# Reshaping an antibody interface on ycf35

The target was ycf35, an uncharacterized protein from Guillardia theta. Its site combined an exposed loop with neighboring strands, and the binder was an antibody Fv.

Target sequence: MSHFSKIKTALKDLDLLKQSLNDLAIKWYVKDNIVKGYKDQITFANIVIPQNNNYDIGFVWNGVEYQLVADLQFWQQPWSVEFFLNKLTQRYAYNSILKMANDTGFHPVNETVKENGLIKLTLQRWRP

Starting Fv: VH: QVQLVQSGAEVKKPGASVKVSCKASGYTFNTGIINWVRQAPGQGLEWMGWISPNEGDTNYAQKVQGRVTMTADTSTSTAYMDLRSLRSDDTAVYYCARKVITDDNSLKVVWGQGTTVTVSS VL: DIVMTQTPLSLSVTPGQPASISCKSSQSSDDSDGYIDLYWYLQKPGQPPQLLIYKNSNRVSGVPDRFSGSGSGTDFTLKISRVEAEDVGIYYCMQSRGDHYTFGQGTKVEIK

Predicted structure:
């Protein structure tokens, strides 16, 4: 894959990744789809984000995490690659915390988005 | 190189279940998905679902949702399709299939030989 | 689910003449986003299907260049520039984007 970039992430849970893409209103399609790069190079991806130029963006499980795989010269998203991944990672972390809280008997009672983009989440324990 | 070998033909009565196997060889079984496709006599192809062997994730066609279970055993490189509450319109040839990217960067789809399931009273 | 509608359902062609098969997708699935990842298969009598075209227009290695795929959005076409006896069989389009994969009804191609 001479023209594909593979960008390390910390995204390990497929359902949280899907939920986070949905939260950001990013359309995606399920696994074993083909992502095409420069000179018709192809690879499989678990998650495909289509682009109108037919050079799609993929997330590929590498045994440890879902890496972003794309031919970056054909990146056509409104956000830069770095900003896109930062937003996705932030949403993923938020959803991971909500899942963990729910699994351990907490629920969110407040959420604040700071001017720098940080999210403050206040949790409360369920009490009988 | 890559082969998918399926279990033999089955004759069943309505209401029974059938479990078709699909054994992979010459390929790393744990990557990609295995699709199941059936074809009733004289009819077109109908996608039934897929399974991801490593994650165990499945996705089933609406028509068979609730009656089908797809599983995989990575230690034997074998996928299974279990169809329950059989009806006469489940009579078909059942195929497993998967995508393979060849060494020359081309796509190939490998199909099993097909398993004929006949459901008759 | 995305419904794939093929036309014609049957095609009788004089050897050496062109053939054209249309495949149209529904837009009822939210998962499609109007973009279809389209495949063309040929099923010869008594055989499993074989892939001819993937991702709309990419020919599988070893498939003759008389086969070409085109189209975008919801309208797709498979063309055979000169039909030969070995091209007889049933052609299916298939989409593999969206939640569920779906096939067209098939187009039977035969030689007159």
């Amino acid at each position: 894959m001479s023209h594909f970039s593979k960008i390390k992430t910390a995204l390990k849970d497929l359902d949280l990744l899907k939920q986070s893409l949905n939260d950001l209103a990013i359309k995606w399609y399920v696994k074993d789809n083909i992502v095409k790069g420069y000179k018709d190079q192809i690879t499989f991806a678990n998650i495909v984000i289509p682009q109108n130029n037919n050079y799609d963006i993929g997330f590929v499980w590498n045994g440890v995490e879902y890496q972003l795989v794309a031919d970056l010269q054909f990146w056509q998203q409104p956000w830069s690659v770095e900003f896109f991944l930062n937003k996705l990672t932030q949403r993923y972390a938020y959803n991971s915390i909500l899942k963990m809280a729910n699994d351990t008997g907490f629920h969110p009672v407040n959420e604040t988005v700071k001017e720098n983009g940080l999210i403050k989440l206040t949790l409360q324990r369920w009490r009988p | 190189q890559v082969q998918l070998v399926q279990s033999g033909a089955e004759v069943k009565k309505p209401g029974a279940s059938v479990k078709v196997s699909c054994k992979a060889s010459g390929y790393t079984f744990n990557t990609g998905i295995i699709n199941w496709v059936r074809q009733a006599p004289g009819q077109g192809l109908e996608w039934m679902g897929w399974i991801s062997p490593n994650e165990g994730d499945t996705n089933y066609a609406q028509k068979v949702q609730g009656r089908v279970t797809m599983t995989a055993d990575t230690s034997t490189s074998t996928a299974y399709m279990d169809l329950r509450s059989l009806r006469s319109d489940d009579t078909a040839v059942y195929y497993c299939a998967r995508k393979v990217i060849t060494d020359d960067n081309s796509l190939k789809v490998v199909w099993g030989q097909g398993t004929t399931v006949t459901v008759s009273s | 689910d995305i419904v794939m509608t093929q036309t014609p359902l049957s095609l009788s062609v004089t050897p050496g003449q062109p053939a054209s098969i249309s495949c149209k997708s529904s837009q009822s699935s939210d998962d499609s986003d109007g973009y279809i990842d389209l495949y063309w298969y040929l099923q010869k009598p008594g055989q499993p299907p074989q892939l001819l075209i993937y991702k709309n227009s990419n020919r599988v290695s070893g498939v003759p260049d008389r086969f070409s795929g085109s189209g975008s959005g919801t309208d797709f076409t498979l063309k055979i520039s000169r039909v030969e006896a070995e091209d007889v069989g049933i052609y299916y389009c298939m989409q593999s984007r969206g939640d569920h994969y779906t096939f067209g009804q098939g187009t039977k191609v035969e030689i007159k």

The starting Fv lay across the target loop from Lys27 to Asn33 and the strand carrying Ile42 to Phe44. Numbering is sequential along each chain; antibody residues are marked VH or VL, and unmarked residues are the target's. All structures and binding effects were computed rather than measured.

## 1. VH 101 and 104, VL 33

The first variant put valine in place of VH Ile101, serine in place of VH Asp104 and asparagine in place of VL Asp33. The isoleucine had covered Ile42, Thr43 and Phe44, VH Asp104 had no regular partner, and VL Asp33 had paired with Lys27.

Introducing these gave no real shift in predicted binding, so the starting design remained the running best. Valine lost Thr43, while asparagine traded the salt bridge for hydrogen bonds to Lys27 and Tyr29, perhaps compensating.

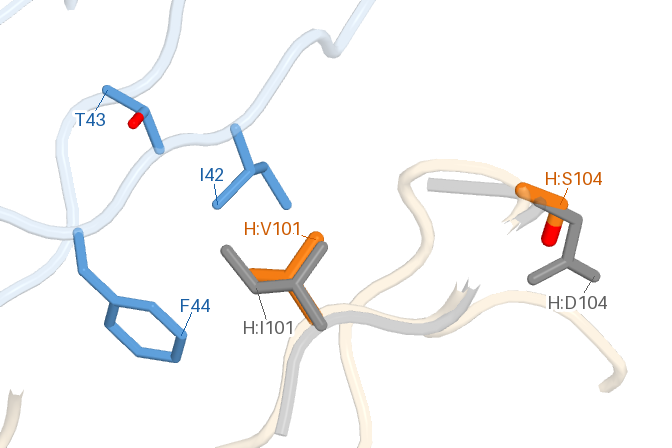
Valine in place of VH Ile101 and serine in place of VH Asp104, with old side chains gray, new ones orange, and target Ile42, Thr43 and Phe44 blue. The close-ups each come from a single predicted structure, whose polar contacts are dashed; some don't hold up in repeat predictions, and the text doesn't count them.

## 2. VH 106, VL 58

Next came isoleucine in place of VH Ser106, which had grazed Ile42, and glutamate in place of VL Asn58, which had brushed Lys36 and Asp40.

Think of the pair as neutral for predicted binding; neither was kept. Isoleucine found no lasting partner, and glutamate's new salt bridge to Lys36 may have been offset by repulsion from Asp40.

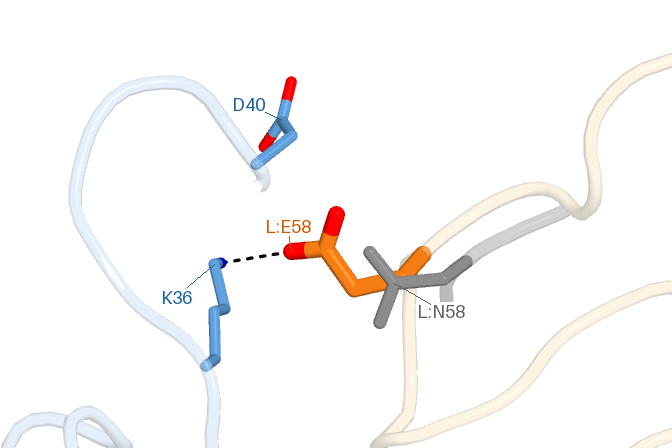
Glutamate in place of VL Asn58, with target Lys36 and Asp40.

## 3. VH 54 and 99, VL 34

This variant had histidine in place of VH Asn54, phenylalanine in place of VH Lys99 and isoleucine in place of VL Gly34. Only the lysine, in CDR-H3, had made consistent contacts, hydrogen-bonding to the Asp32 backbone and leaning on Phe44.

The predicted binding call was a large gain, and all three entered the running best. Phenylalanine rested against Asp32, while histidine skimmed Tyr66 and isoleucine Tyr29. VH Ile101 now reached Ile34, and VH Ile33 made a backbone hydrogen bond to Asn33. The loop may have seated better, though no single change could be credited.

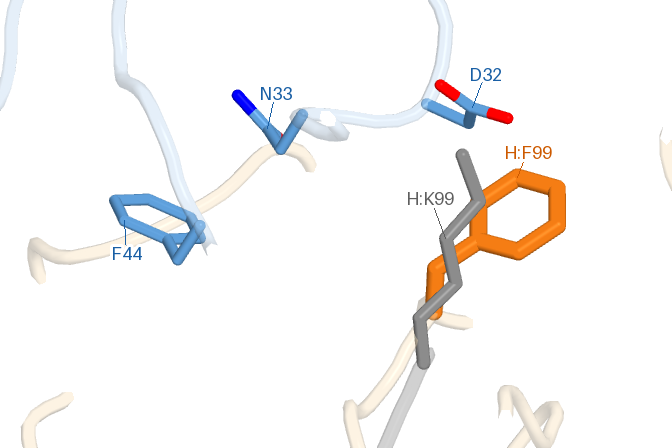
Phenylalanine in place of VH Lys99, with target Asp32, Asn33 and Phe44.

## 4. VH 55, VL 58

Tryptophan went in place of VH Glu55, which had lain against Leu14, and histidine in place of VL Asn58, at the fringe of Lys36 and Asp40.

Introducing them brought a steep decline in predicted binding, and both were dropped. Tryptophan added Asn46 and histidine hydrogen-bonded to Asp40, but VH Leu107 lost Ile42 and VL Asp33 its bridge to Lys27. Accommodating the larger rings possibly disturbed more useful contacts.

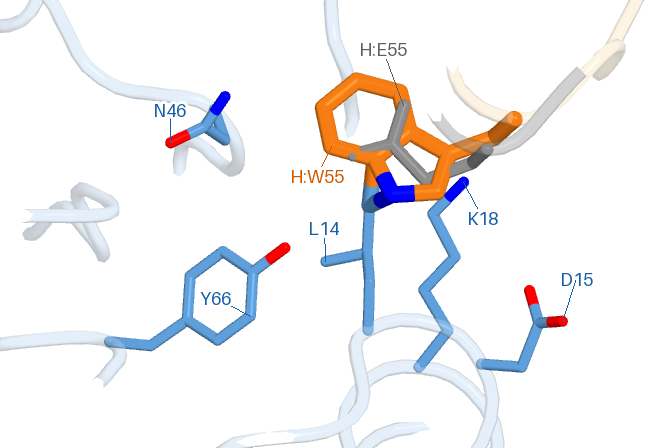
Tryptophan in place of VH Glu55, with target Leu14, Lys18 and Asn46.

## 5. VH 99 and 106, VL 99

Here lysine stood in place of VH Phe99, threonine in place of VH Ser106 and asparagine in place of VL Asp99. The ring had met Asp32 and the serine had grazed Ile42. The aspartate had touched Tyr29 and hydrogen-bonded to the backbone of Val30 and Lys31.

Think of this as a major downgrade to predicted binding, leaving the running best unchanged. The pose shifted, and asparagine kept only the Val30 bond, plausibly because an amide accepts hydrogen bonds less well than a carboxylate. Lysine regained Phe44, but VH Ile101 lost Ile34.

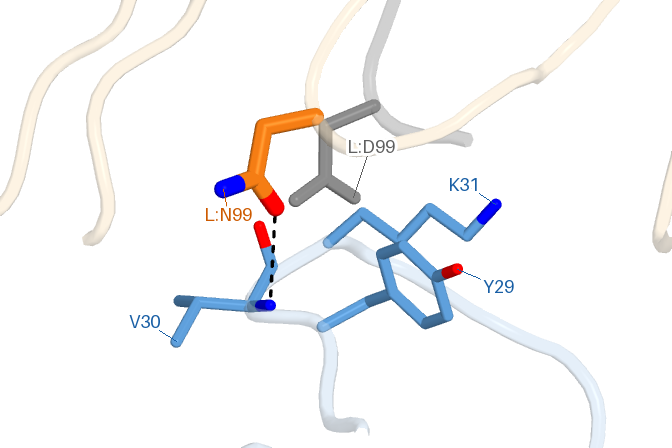
Asparagine in place of VL Asp99, with target Tyr29, Val30 and Lys31.

## 6. VH 106, VL 96 and 98

The changes were valine in place of VH Ser106, beside Ile42, tryptophan in place of VL Ser96 and glutamine in place of VL Gly98. VL Ser96 had hydrogen-bonded to Lys31, and the glycine had brushed Tyr29 and Lys31.

The computed binding call was a heavy loss, and nothing was retained. No reliable pose emerged, so new contacts could not be read. I suspected that tryptophan crowded Lys31.

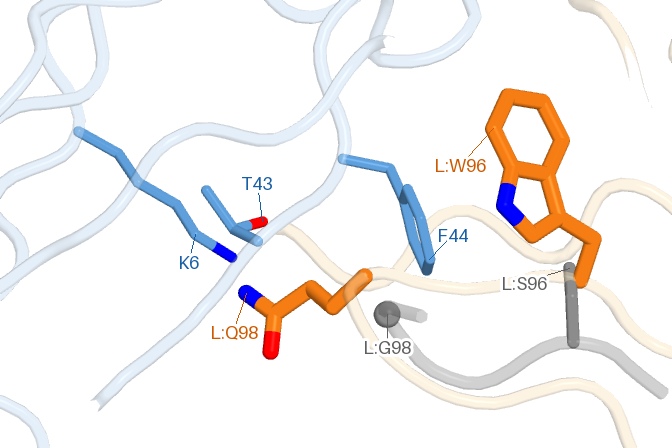
Glutamine in place of VL Gly98 and tryptophan in place of VL Ser96, with the earlier binder superposed on this variant's pose and target Lys6, Thr43 and Phe44 drawn.

## 7. VH 57, VL 99

This variant carried valine in place of both VH Asp57 and VL Asp99. The former had paired with Lys18, near Asp15; the latter had held the backbone of Val30 and Lys31.

Introducing the valines produced a sharp decline in predicted binding, and they were discarded. The pose was too uncertain to interpret, but valine's side chain could supply neither polar interaction, so either change might have contributed.

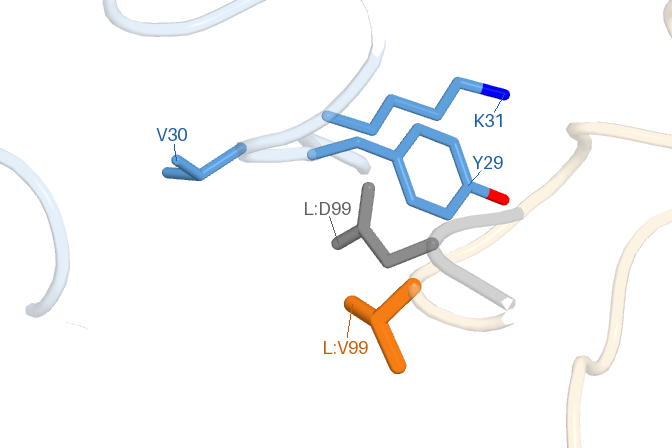
Valine in place of VL Asp99, with target Tyr29, Val30 and Lys31.

## 8. VH 55 and 99, VL 98

Aspartate went in place of VH Glu55, lysine in place of VH Phe99 and glutamate in place of VL Gly98. The old residues had touched, respectively, Leu14, Asp32 and, faintly, Tyr29 and Lys31.

Think of the set as a downgrade to modelled binding; it was not kept. Aspartate bridged to Lys18 and lysine to Asp32, while glutamate added little. VH Ile101 again lost Ile34, suggesting that the salt bridges did not repay altered packing.

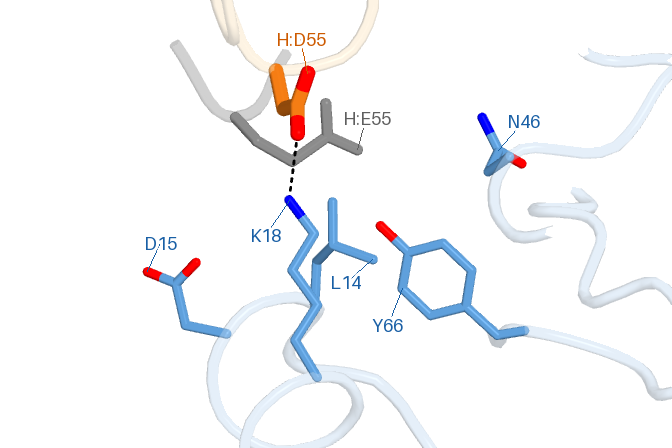
Aspartate in place of VH Glu55, with target Leu14, Asp15 and Lys18.

## 9. VH 33 and 57

Next were threonine in place of VH Ile33, which had made a backbone hydrogen bond to Asn33, and tyrosine in place of VH Asp57, the partner of Lys18.

The predicted binding call was a large loss, so the running best stood. Threonine hydrogen-bonded to Asp32, and tyrosine spread over the helix at Leu14, Asp15 and Lys18. Those contacts may have been poor substitutes for the salt bridge and the Asn33 bond.

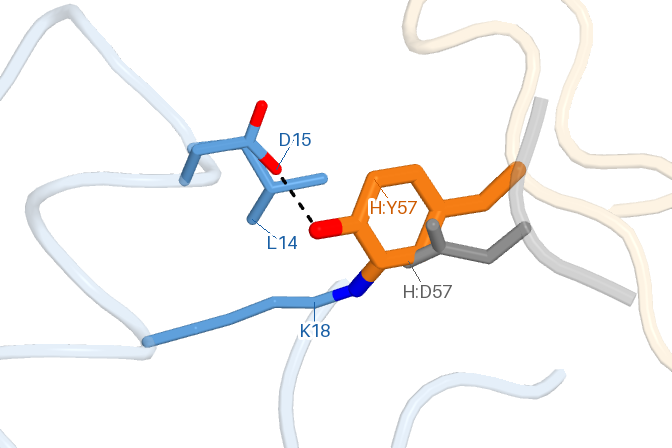
Tyrosine in place of VH Asp57, with target Leu14, Asp15 and Lys18.

## 10. VH 99, VL 36

This variant combined lysine in place of VH Phe99, which had rested on Asp32, with methionine in place of VL Ile36, which had scarcely reached Lys31.

Introducing both gave a large decline in expected binding, and neither survived. Methionine made no persistent contact. Lysine paired with Asp32, but the cost of stripping water from its charge may have outweighed that attraction.

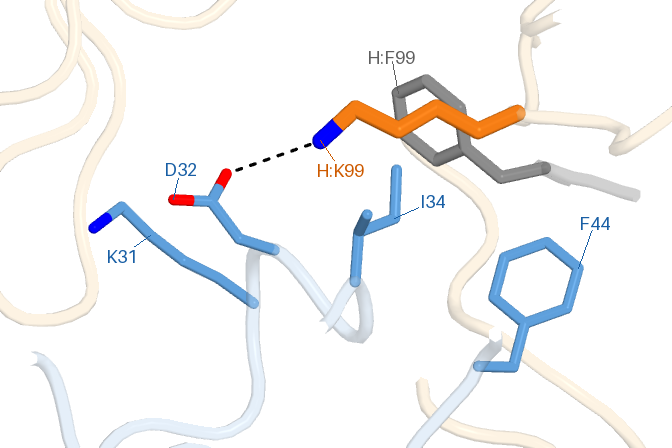
Lysine in place of VH Phe99, with target Lys31, Asp32, Ile34 and Phe44.

## 11. VH 99, VL 34

Lysine returned in place of VH Phe99, against Asp32, and glycine in place of VL Ile34, at the edge of Tyr29.

Think of this as a severe downgrade to predicted binding; it was set aside. Lysine bridged to Asp32 and glycine had no partner, while VH Ile33 lost its Asn33 bond and VH Ile101 lost Ile34. Only VH His54 remained from variant 3, so it apparently could not deliver that gain alone.

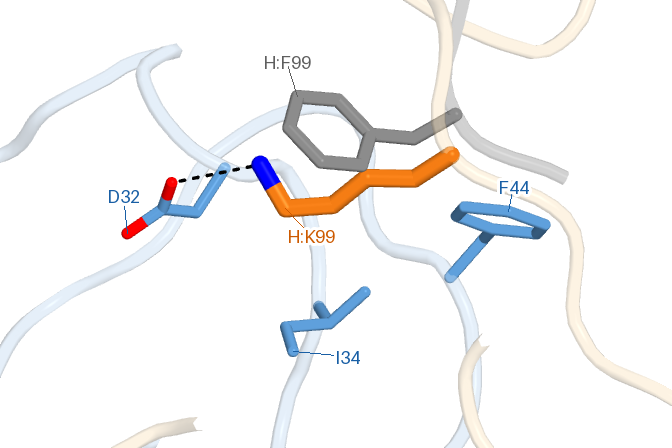
Lysine in place of VH Phe99, with target Asp32, Ile34 and Phe44.

## 12. VH 55, VL 97

Here aspartate stood in place of VH Glu55, which had leaned on Leu14, and tyrosine in place of VL Arg97, which had no stable contact in the running best.

The predicted binding call was a slight gain, and both were carried forward. Aspartate kept Leu14 and bridged to Lys18, despite nearby Asp15. That bridge was a plausible explanation, although tyrosine, which found no partner, could have acted indirectly.

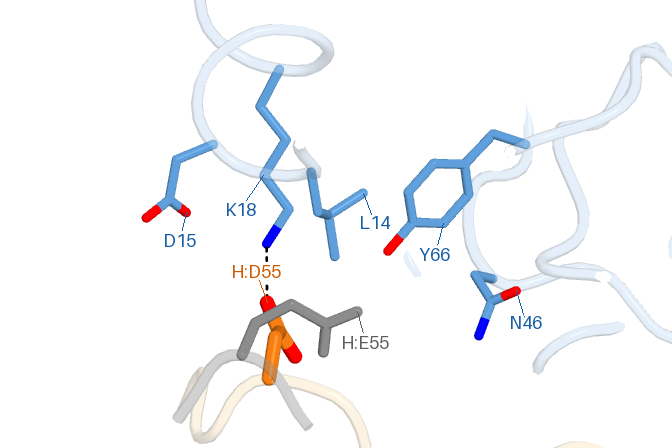
Aspartate in place of VH Glu55, with target Leu14, Asp15 and Lys18.

## 13. VL 98

The sole change was phenylalanine in place of VL Gly98, a CDR-L3 residue that had just reached Tyr29 and Lys31.

Introducing it gave a slight improvement in predicted binding and a new running best. The ring lay against Lys27, Trp28 and Tyr29, probably covering nonpolar surface that glycine had left exposed.

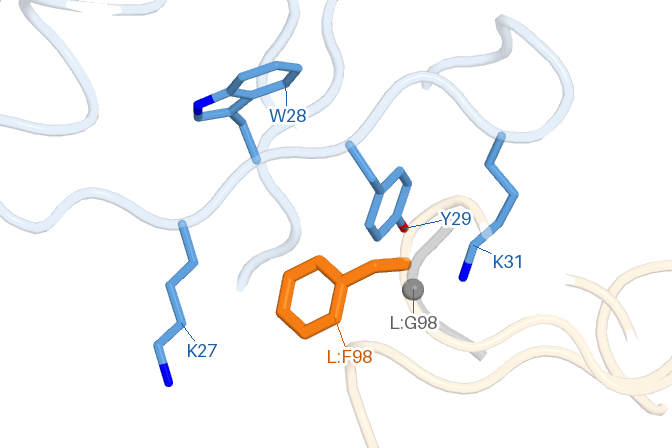
Phenylalanine in place of VL Gly98, with target Lys27, Trp28 and Tyr29.

## 14. VH 57 and 99

Glutamate went in place of VH Asp57, which had bridged to Lys18, and lysine in place of VH Phe99, the neighbor of Asp32.

Think of these as a large downgrade to computed binding; both were dropped. Glutamate preserved its bridge, which cast suspicion on the lysine. It paired with Asp32, but VH Ile101 lost Ile34 and VH Leu107 lost Asp32.

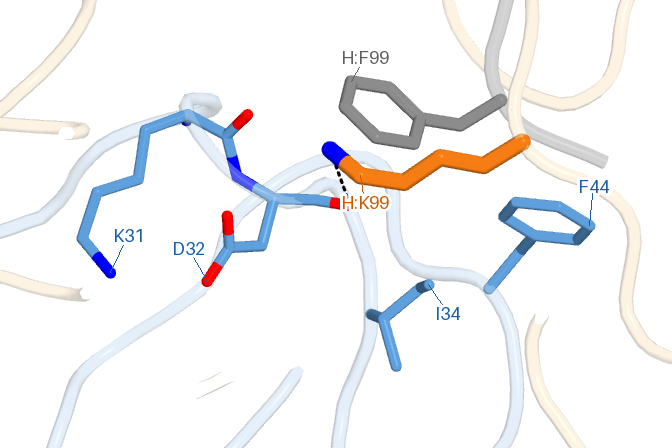
Lysine in place of VH Phe99, with target Lys31, Asp32 and Ile34.

## 15. VL 99

This variant had only glutamate in place of VL Asp99, which had nestled against Tyr29 and hydrogen-bonded to the backbone of Val30 and Lys31.

The predicted binding call was a large loss, and aspartate stayed. Glutamate merely skimmed Trp28 through Lys31, with both hydrogen bonds gone. Since the charge was unchanged, the extra methylene probably put the carboxylate out of register.

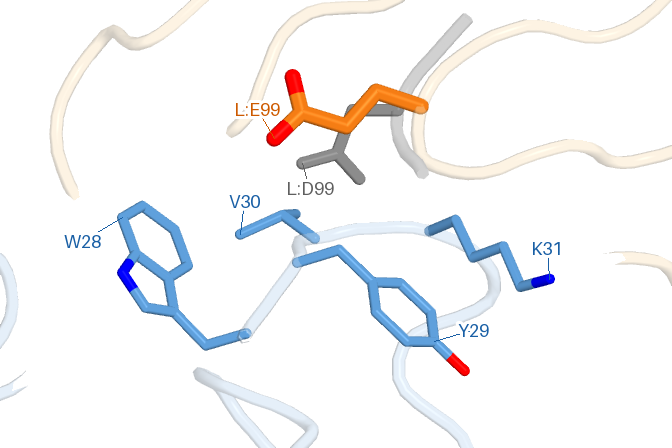
Glutamate in place of VL Asp99, with target Trp28, Tyr29, Val30 and Lys31.

## 16. VH 55 and 106, VL 98

Glycine went in place of both VH Asp55 and VL Phe98, with arginine in place of VH Ser106. The aspartate had engaged Leu14 and Lys18, the ring had covered Lys27 through Tyr29, and the serine had grazed Ile42.

Introducing all three gave no clear shift in predicted binding, so the running best held. Both glycines kept only glancing contacts, and arginine just brushed Ile42. The contacts did not explain this tolerance well, though relief of repulsion from Asp15 may have helped.

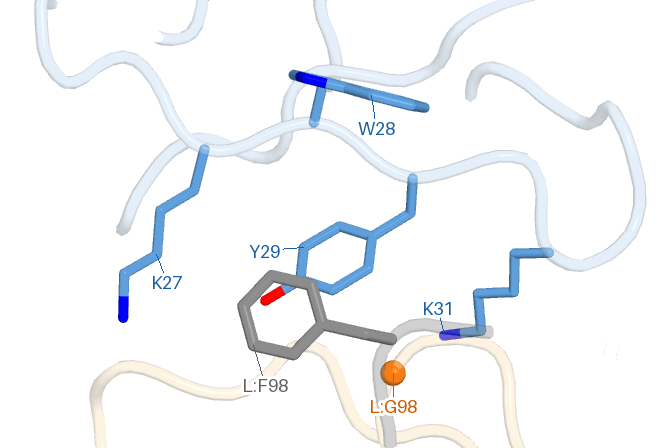
Glycine in place of VL Phe98, with target Lys27, Trp28 and Tyr29.

## The resulting design and what the predictions favored

Variant 13 was the overall best, with predicted binding far better than the start. It carried the changes to VH His54, VH Asp55, VH Phe99, VL Ile34, VL Tyr97 and VL Phe98.

Final Fv: VH: QVQLVQSGAEVKKPGASVKVSCKASGYTFNTGIINWVRQAPGQGLEWMGWISPHDGDTNYAQKVQGRVTMTADTSTSTAYMDLRSLRSDDTAVYYCARFVITDDNSLKVVWGQGTTVTVSS VL: DIVMTQTPLSLSVTPGQPASISCKSSQSSDDSDIYIDLYWYLQKPGQPPQLLIYKNSNRVSGVPDRFSGSGSGTDFTLKISRVEAEDVGIYYCMQSYFDHYTFGQGTKVEIK

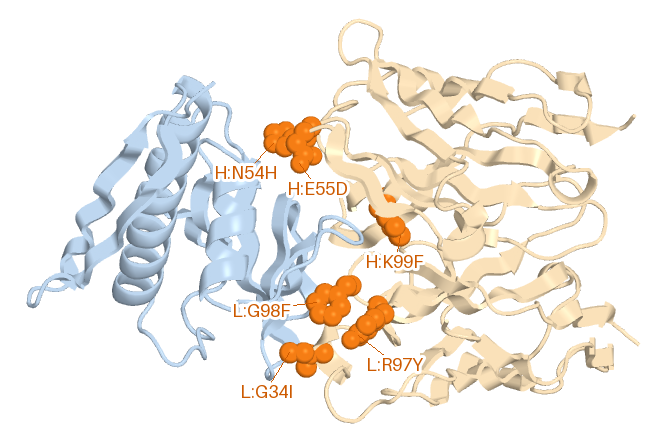
The whole final complex, with the target pale blue, the binder pale orange and side chains that differ from the start as orange spheres.

The predictions favored a precise fit around the target loop. The clearest requirement was aspartate at VL 99, bonded to the backbone of Val30 and Lys31. VL Ser96 and VL Asp37 also held Lys31, while VL Tyr39 and VL Lys55 met Asp32. At VH 99, phenylalanine was favored: every return to lysine fared worse, although always alongside other changes.

On the strands, the models placed hydrophobic VH Ile101 over Ile34 and Ile42 through Phe44, with VH Leu107 also on Ile34. At the helix, they favored an acid at VH 57 facing Lys18. Aspartate at VH 55 and phenylalanine at VL 98 looked like modest, dispensable extras.

The predictions argued against lengthening or neutralizing VL Asp99 and against lysine at VH 99. More tentatively, since those changes came in combination, they disfavored bulky aromatics at VH 55, VH 57 and VL 96.